# Designing a minibinder for a Xylariales SCP domain

The target is an SCP domain-containing protein from the fungal order Xylariales; the sequence may represent just one domain.

Target sequence: MRLILILNAFSTIAISSAIPWNTTPSLSTLADESRPYELPNTTRRIPVAMIECMGHNLSEQDYLGAKEAMLTWAENSADHIVPPGNYEAFWYPNVTQGEGVTWYICNCKLVARDKIPRWEIDEVQETLEEKCGKWQSGWVWSKKWEKGYNVVPTSWFRTKYLHYDRVCPKRCF

Starting 80-residue minibinder: MIKLKKPQPFHVSGKEPELVKQFFLVVEALDKKITKPLLEELKKLLKEVKKDKSIPETNKEVMTEIVKEVEKQYKEQEKQ

The target's site centres on a strand from Asn86 to Tyr92 and the following loop, which includes Val95, Thr96 and Gln97. Its helices contribute Ala69, Trp73, Phe157, Arg158, Tyr161 and Leu162. The binder pairs a strand with the target's strand and adds contacts from its loops and its first and third helices.

All structures and outcomes here are computational predictions, not measurements. Each variant is built on and compared with the best design so far, called the incumbent.

## Val20→Leu + Glu28→Asp

Problem: In the binder's first helix, Val20 grazes target Tyr161, and Glu28 hydrogen-bonds to target His163. Does Val20→Leu + Glu28→Asp strengthen binding?

Solution: No, predicted binding gets weaker, and the starting design stays. Asp28 forms a salt bridge with target Arg158, but Leu20 has no stable target contact, and binder Lys21 leaves target Tyr161. The larger leucine may disturb local packing, though either change could be responsible.

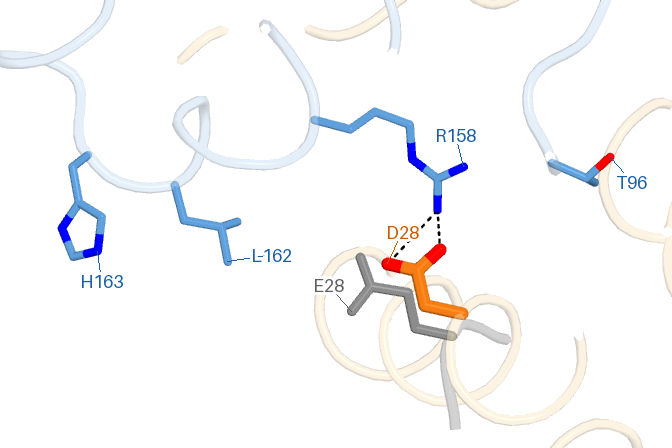
Glu28→Asp near target Thr96, Arg158, Leu162 and His163, with the old side chain gray, the new one orange and target residues blue. The close-ups each come from a single predicted structure, whose polar contacts are dashed; only those that persist from model to model count as bonds in the text.

## Phe24→Gln

Problem: Binder Phe24, also in the first helix, rests against target Val95 and Leu162. Is binding impaired by Phe24→Gln?

Solution: Yes, it is predicted to be severely impaired, and the change is dropped. No reliable bound arrangement emerges. Polar glutamine is probably a poor substitute for an aromatic ring against these hydrophobic side chains.

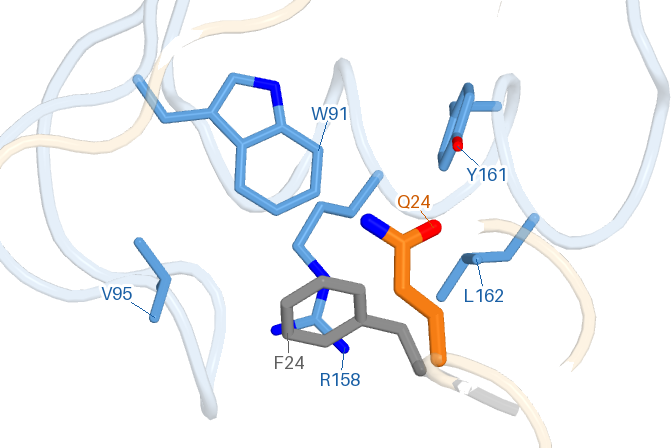
Phe24→Gln, overlaid on the earlier design's pose, with target Trp91, Val95, Tyr161 and Leu162.

## Phe10→Leu + Leu25→Ile

Problem: On the binder's strand, Phe10 pairs its backbone with target Trp91 and lies against Trp91 and Val95. Binder Leu25, in the first helix, touches target Leu162. Does Phe10→Leu + Leu25→Ile compromise binding relative to the incumbent?

Solution: Yes, it greatly compromises predicted binding, so neither change is kept. The binder cannot be placed with confidence. Losing the flat ring or putting a beta-branched residue in a helix could each contribute.

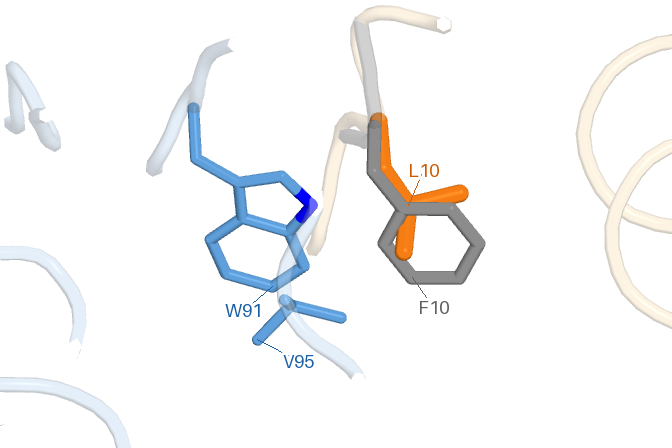
Phe10→Leu with target Trp91 and Val95.

## Lys15→Arg

Problem: Binder Lys15, in the loop after the strand, leans on target Asn86 and hydrogen-bonds to it through its backbone. Does the binder bind better with Lys15→Arg?

Solution: Yes, it is predicted to bind better, and this variant becomes the incumbent. Arg15 still lies against Asn86, though without that hydrogen bond, while binder Glu16 gains one to target Tyr161. Arginine may help indirectly, by settling the loop so that its neighbour reaches the target.

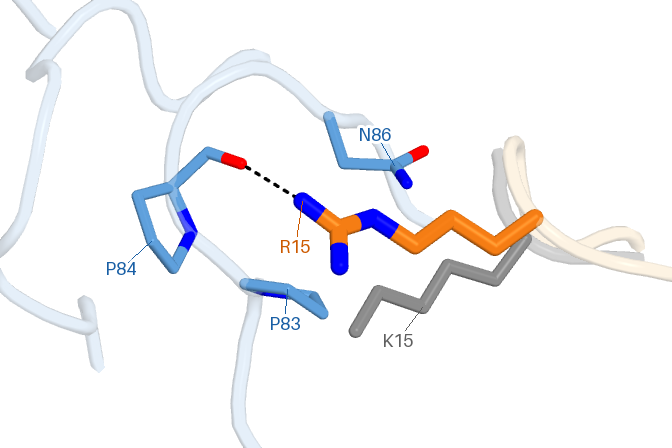
Lys15→Arg with target Pro83, Pro84 and Asn86.

## His11→Ser

Problem: His11, on the binder's strand, contacts target Trp73 and Phe90 and hydrogen-bonds to target Glu88. In what direction, if any, would His11→Ser move binding?

Solution: Downward, in the prediction, so histidine stays. Serine keeps only the Phe90 contact. Elsewhere, binder Met1 meets target Gln97 and binder Ile66 leaves target Val95. Serine is probably too small to serve both the aromatic patch and the acidic partner.

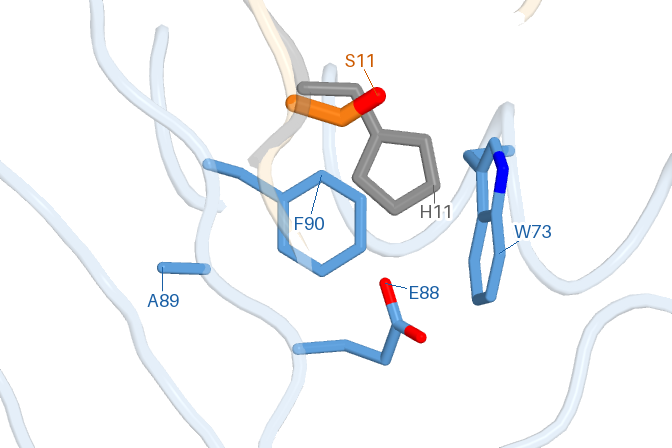
His11→Ser with target Trp73, Glu88, Ala89 and Phe90.

## Ile2→Thr

Problem: In the incumbent's N-terminal loop, Ile2 sits against target Thr96 and makes a backbone hydrogen bond to it. Does Ile2→Thr strengthen binding?

Solution: No, modelled binding gets much weaker, and the incumbent stands. Thr2 has no lasting target contact. The loop rearranges: binder Lys6 and Gln8 gain hydrogen bonds, while Leu4, Pro7 and Gln8 lose earlier contacts around target Pro93 and Asn94. Isoleucine may act as an anchor that the smaller, more polar threonine cannot replace.

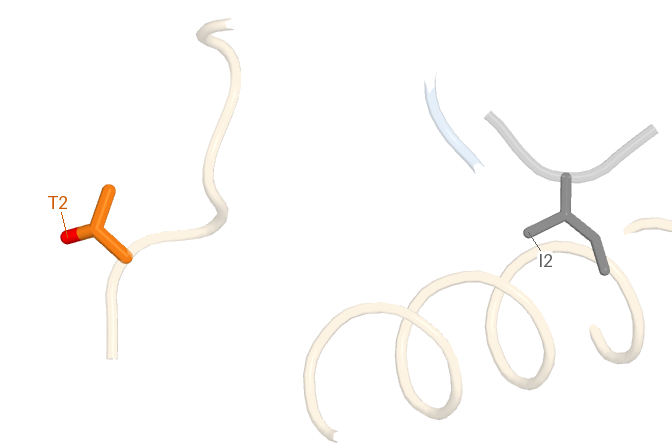
Ile2→Thr, with the old binder overlaid on the new pose and no target residue close enough to draw.

## Phe10→Tyr + Val12→Trp

Problem: Binder Phe10 touches target Trp91 and Val95. On the same face of the strand, Val12 touches target Trp91 and Tyr161 and pairs its backbone with target Ala89. Is binding impaired by Phe10→Tyr + Val12→Trp?

Solution: Yes, computed binding is badly impaired, and the pair is discarded. Both positions keep their contacts, Trp12 adds target Tyr87 and Leu162, and binder Glu28 gains a salt bridge to target Arg158. However, binder Glu16 and Lys21 lose interactions with target Tyr161, as does binder Pro7 with target Pro93. The added bulk may displace its neighbours, so extra contacts need not mean a better fit.

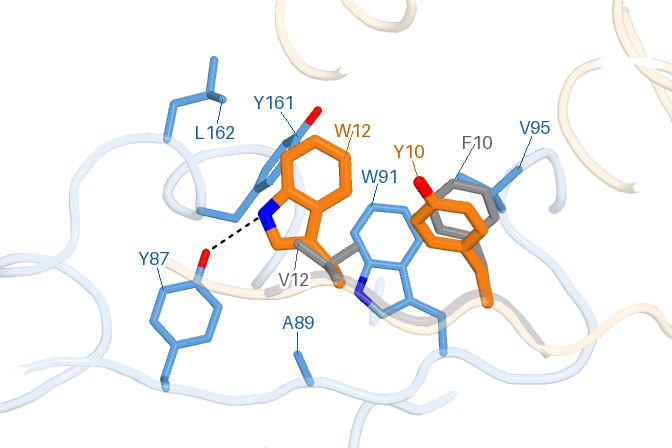
Phe10→Tyr + Val12→Trp with target Tyr87, Trp91, Val95, Tyr161 and Leu162.

## Glu16→Met + Glu28→Lys

Problem: Binder Glu16 hydrogen-bonds from its loop to target Tyr161, and helical Glu28 to target His163. Does Glu16→Met + Glu28→Lys compromise binding relative to the incumbent?

Solution: Yes, predicted binding suffers heavily, and both glutamates stay. The variant yields no dependable pose. Losing the hydrogen bonds, or placing a positive charge near target Arg158, might explain this, but the effects cannot be separated.

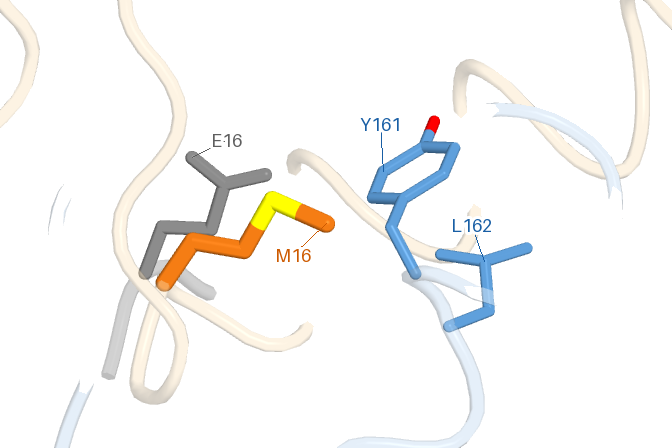
Glu16→Met with target Tyr161 and Leu162.

## Met1→Val + Asp31→Asn

Problem: Neither Met1, at the binder's N-terminus, nor Asp31, in its first helix, consistently touches the target. Does the binder bind better with Met1→Val + Asp31→Asn?

Solution: Yes, it is expected to bind better, and both changes enter the incumbent. Val1 rests on target Gln97, Asn31 hydrogen-bonds to the backbone of target Thr96, and binder Val27 also reaches Thr96, although binder Leu4 leaves target Asn94. Unlike aspartate, asparagine has a side chain that can donate a hydrogen bond to a backbone carbonyl. That may help, but neither change can be credited alone.

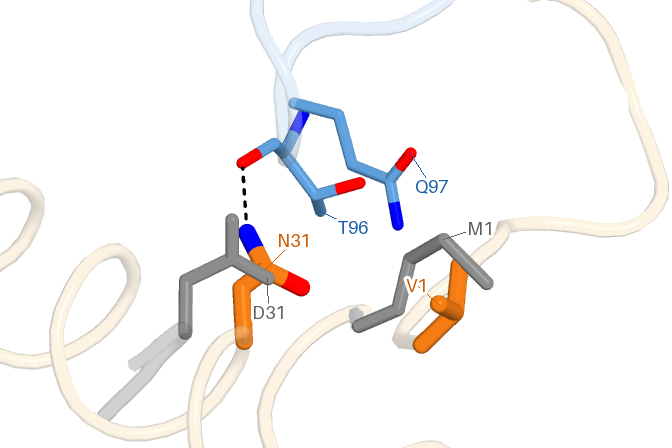
Met1→Val + Asp31→Asn with target Thr96 and Gln97.

## Phe10→Tyr

Problem: Binder Phe10 still pairs with target Trp91, its ring against Trp91 and Val95. In what direction, if any, would Phe10→Tyr alone move binding?

Solution: Sharply downward, as modelled, so phenylalanine stays. Tyr10 keeps the same contacts, and binder Leu4 gains some with the target loop. Yet binder Phe24 loses target Trp91, binder Val1 loses target Gln97, and binder Glu16 loses its hydrogen bond. The added hydroxyl may fit poorly in this hydrophobic cluster, and could also account for the earlier result with Val12→Trp.

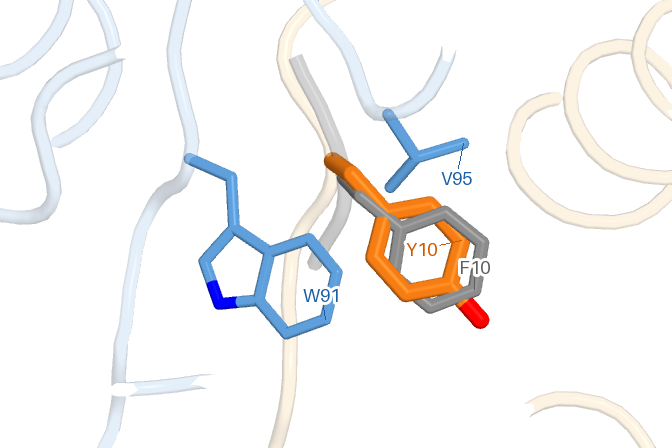
Phe10→Tyr with target Trp91 and Val95, the old binder overlaid on the new pose.

## Ile2→Tyr

Problem: Binder Ile2 now makes backbone hydrogen bonds to target Thr96 and Gln97 while nestling against Thr96. Does Ile2→Tyr strengthen binding?

Solution: No, predicted binding gets far weaker, and the change is rejected. Tyr2 contacts target Val95 instead, and the binder shifts. Its Val27 and Asn31 lose their hold on Thr96, and its Glu16 no longer lies against target Tyr161. With threonine also disfavored, this position appears to need isoleucine's particular size and nonpolar shape.

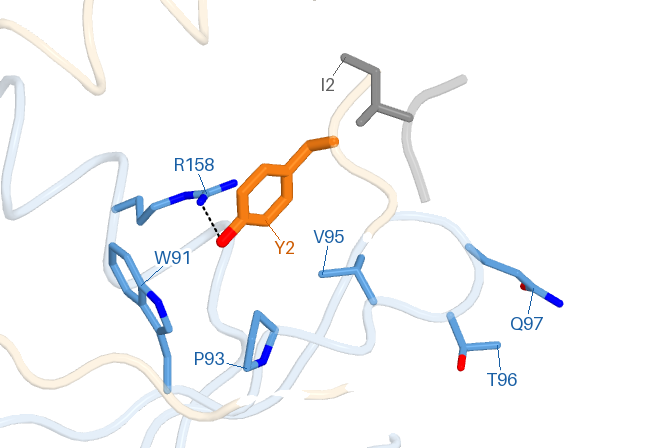
Ile2→Tyr with target Trp91, Pro93, Val95, Thr96 and Gln97.

## Lys3→Asp + Asn31→Asp

Problem: Lys3, in the binder's N-terminal loop, only brushes target Asn94 and Thr96, while binder Asn31 hydrogen-bonds to the Thr96 backbone. Is binding impaired by Lys3→Asp + Asn31→Asp?

Solution: Yes, it is predicted to be strongly impaired, and the incumbent holds. Asp3 merely skims target Thr96 and Gln97, and Asp31 makes no persistent contact. Thr96 gains binder Leu4 but loses binder Val27, and binder Glu16 loses its hydrogen bond. Removing the amide donor plausibly hurts, though the charge reversal at position 3 may matter too.

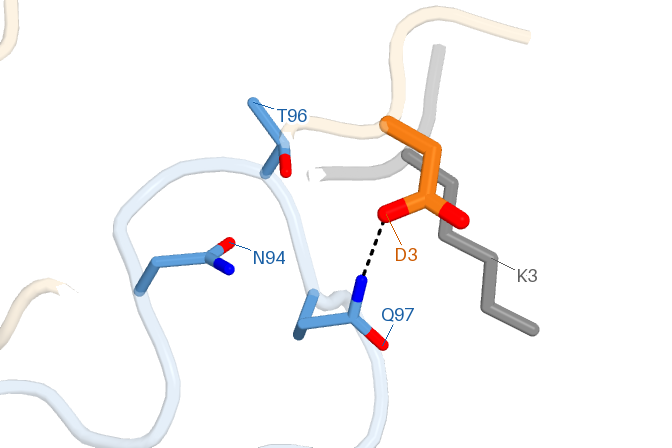
Lys3→Asp with target Asn94, Thr96 and Gln97.

## Glu28→Pro

Problem: Within the binder's first helix, Glu28 now lies against target Leu162. Does Glu28→Pro compromise binding relative to the incumbent?

Solution: Yes, computed binding falls steeply, so glutamate remains. Pro28 scarcely reaches target Arg158, binder Val1 leaves target Gln97, and binder Glu16 and Asn31 lose their hydrogen bonds. Proline lacks the backbone hydrogen a helix relies on, so a distorted helix could explain these scattered losses.

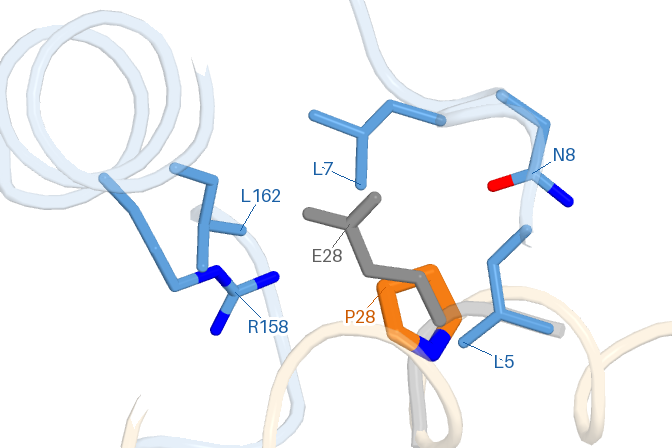
Glu28→Pro with target Leu5, Leu7, Asn8, Arg158 and Leu162.

## Thr58→Ser

Problem: Thr58 sits in the binder's third helix, with no regular target contact. Does the binder bind better with Thr58→Ser?

Solution: Yes, predicted binding is better, making this variant the incumbent. Ser58 has no regular target contact either, so the contacts do not explain the gain.

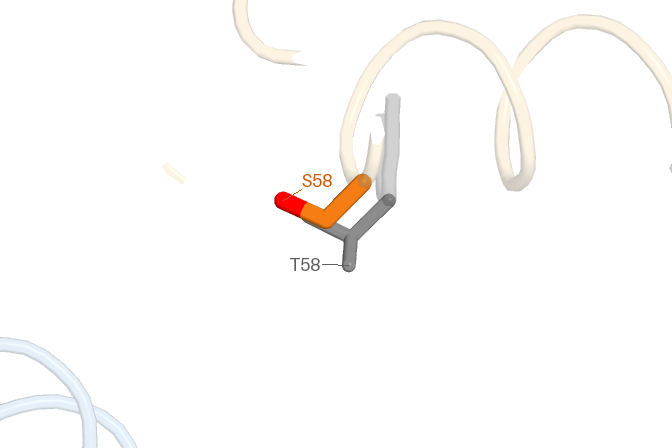
Thr58→Ser, with no target residue near enough to show.

## Ser13→Lys

Problem: Ser13, on the binder's strand, hydrogen-bonds to target Glu88. In what direction, if any, would Ser13→Lys move binding?

Solution: Far downward, by prediction, and serine is retained. Lys13 forms a salt bridge with Glu88, so the contacts offer no clear cause. Perhaps a long, flexible side chain costs more to hold in place than the charge pair repays.

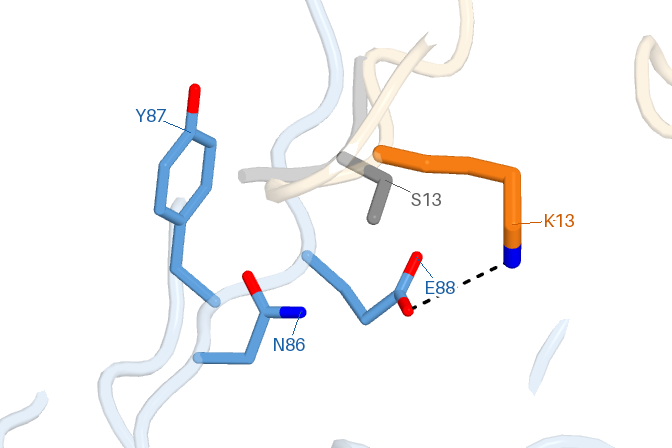
Ser13→Lys with target Asn86, Tyr87 and Glu88.

## What this target wants from a binder

The best design carries Met1→Val + Lys15→Arg + Asp31→Asn + Thr58→Ser. It is predicted to bind far better than the starting design, with a confidently modelled interface.

Final sequence: VIKLKKPQPFHVSGREPELVKQFFLVVEALNKKITKPLLEELKKLLKEVKKDKSIPESNKEVMTEIVKEVEKQYKEQEKQ

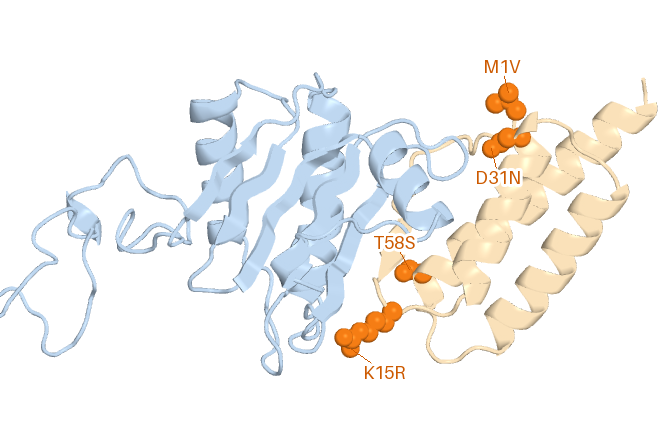
The final complex, with the target pale blue, the binder pale orange and side chains that differ from the start as orange spheres.

The predictions favor a binder whose backbone, at positions 10, 12 and 14, pairs with target Trp91, Ala89 and Tyr87. Along this stretch they prefer phenylalanine at 10 against target Trp91 and Val95, histidine at 11 spanning target Trp73, Phe90 and Glu88, and a small hydrogen-bonding serine at 13. Valine serves at 12, although no replacement is tested alone. From the first helix, hydrophobic Phe24 joins the cluster at target Trp91, and Leu25 meets target Leu162.

At one edge, the favored design sets Arg15 against target Pro84 and Asn86, with Glu16 hydrogen-bonding to target Tyr161. At the other, aliphatic Val1 and Ile2 and the neutral amide of Asn31 hold target Thr96 and Gln97. Serine is preferred to threonine at binder position 58, for reasons the interface does not reveal.

The predictions argue against adding polarity at binder positions 10 or 24, shrinking His11, swapping Ile2 for a small polar or bulky aromatic residue, and putting proline at 28. They also caution against trusting a new salt bridge or a larger side chain without checking how the whole design fares.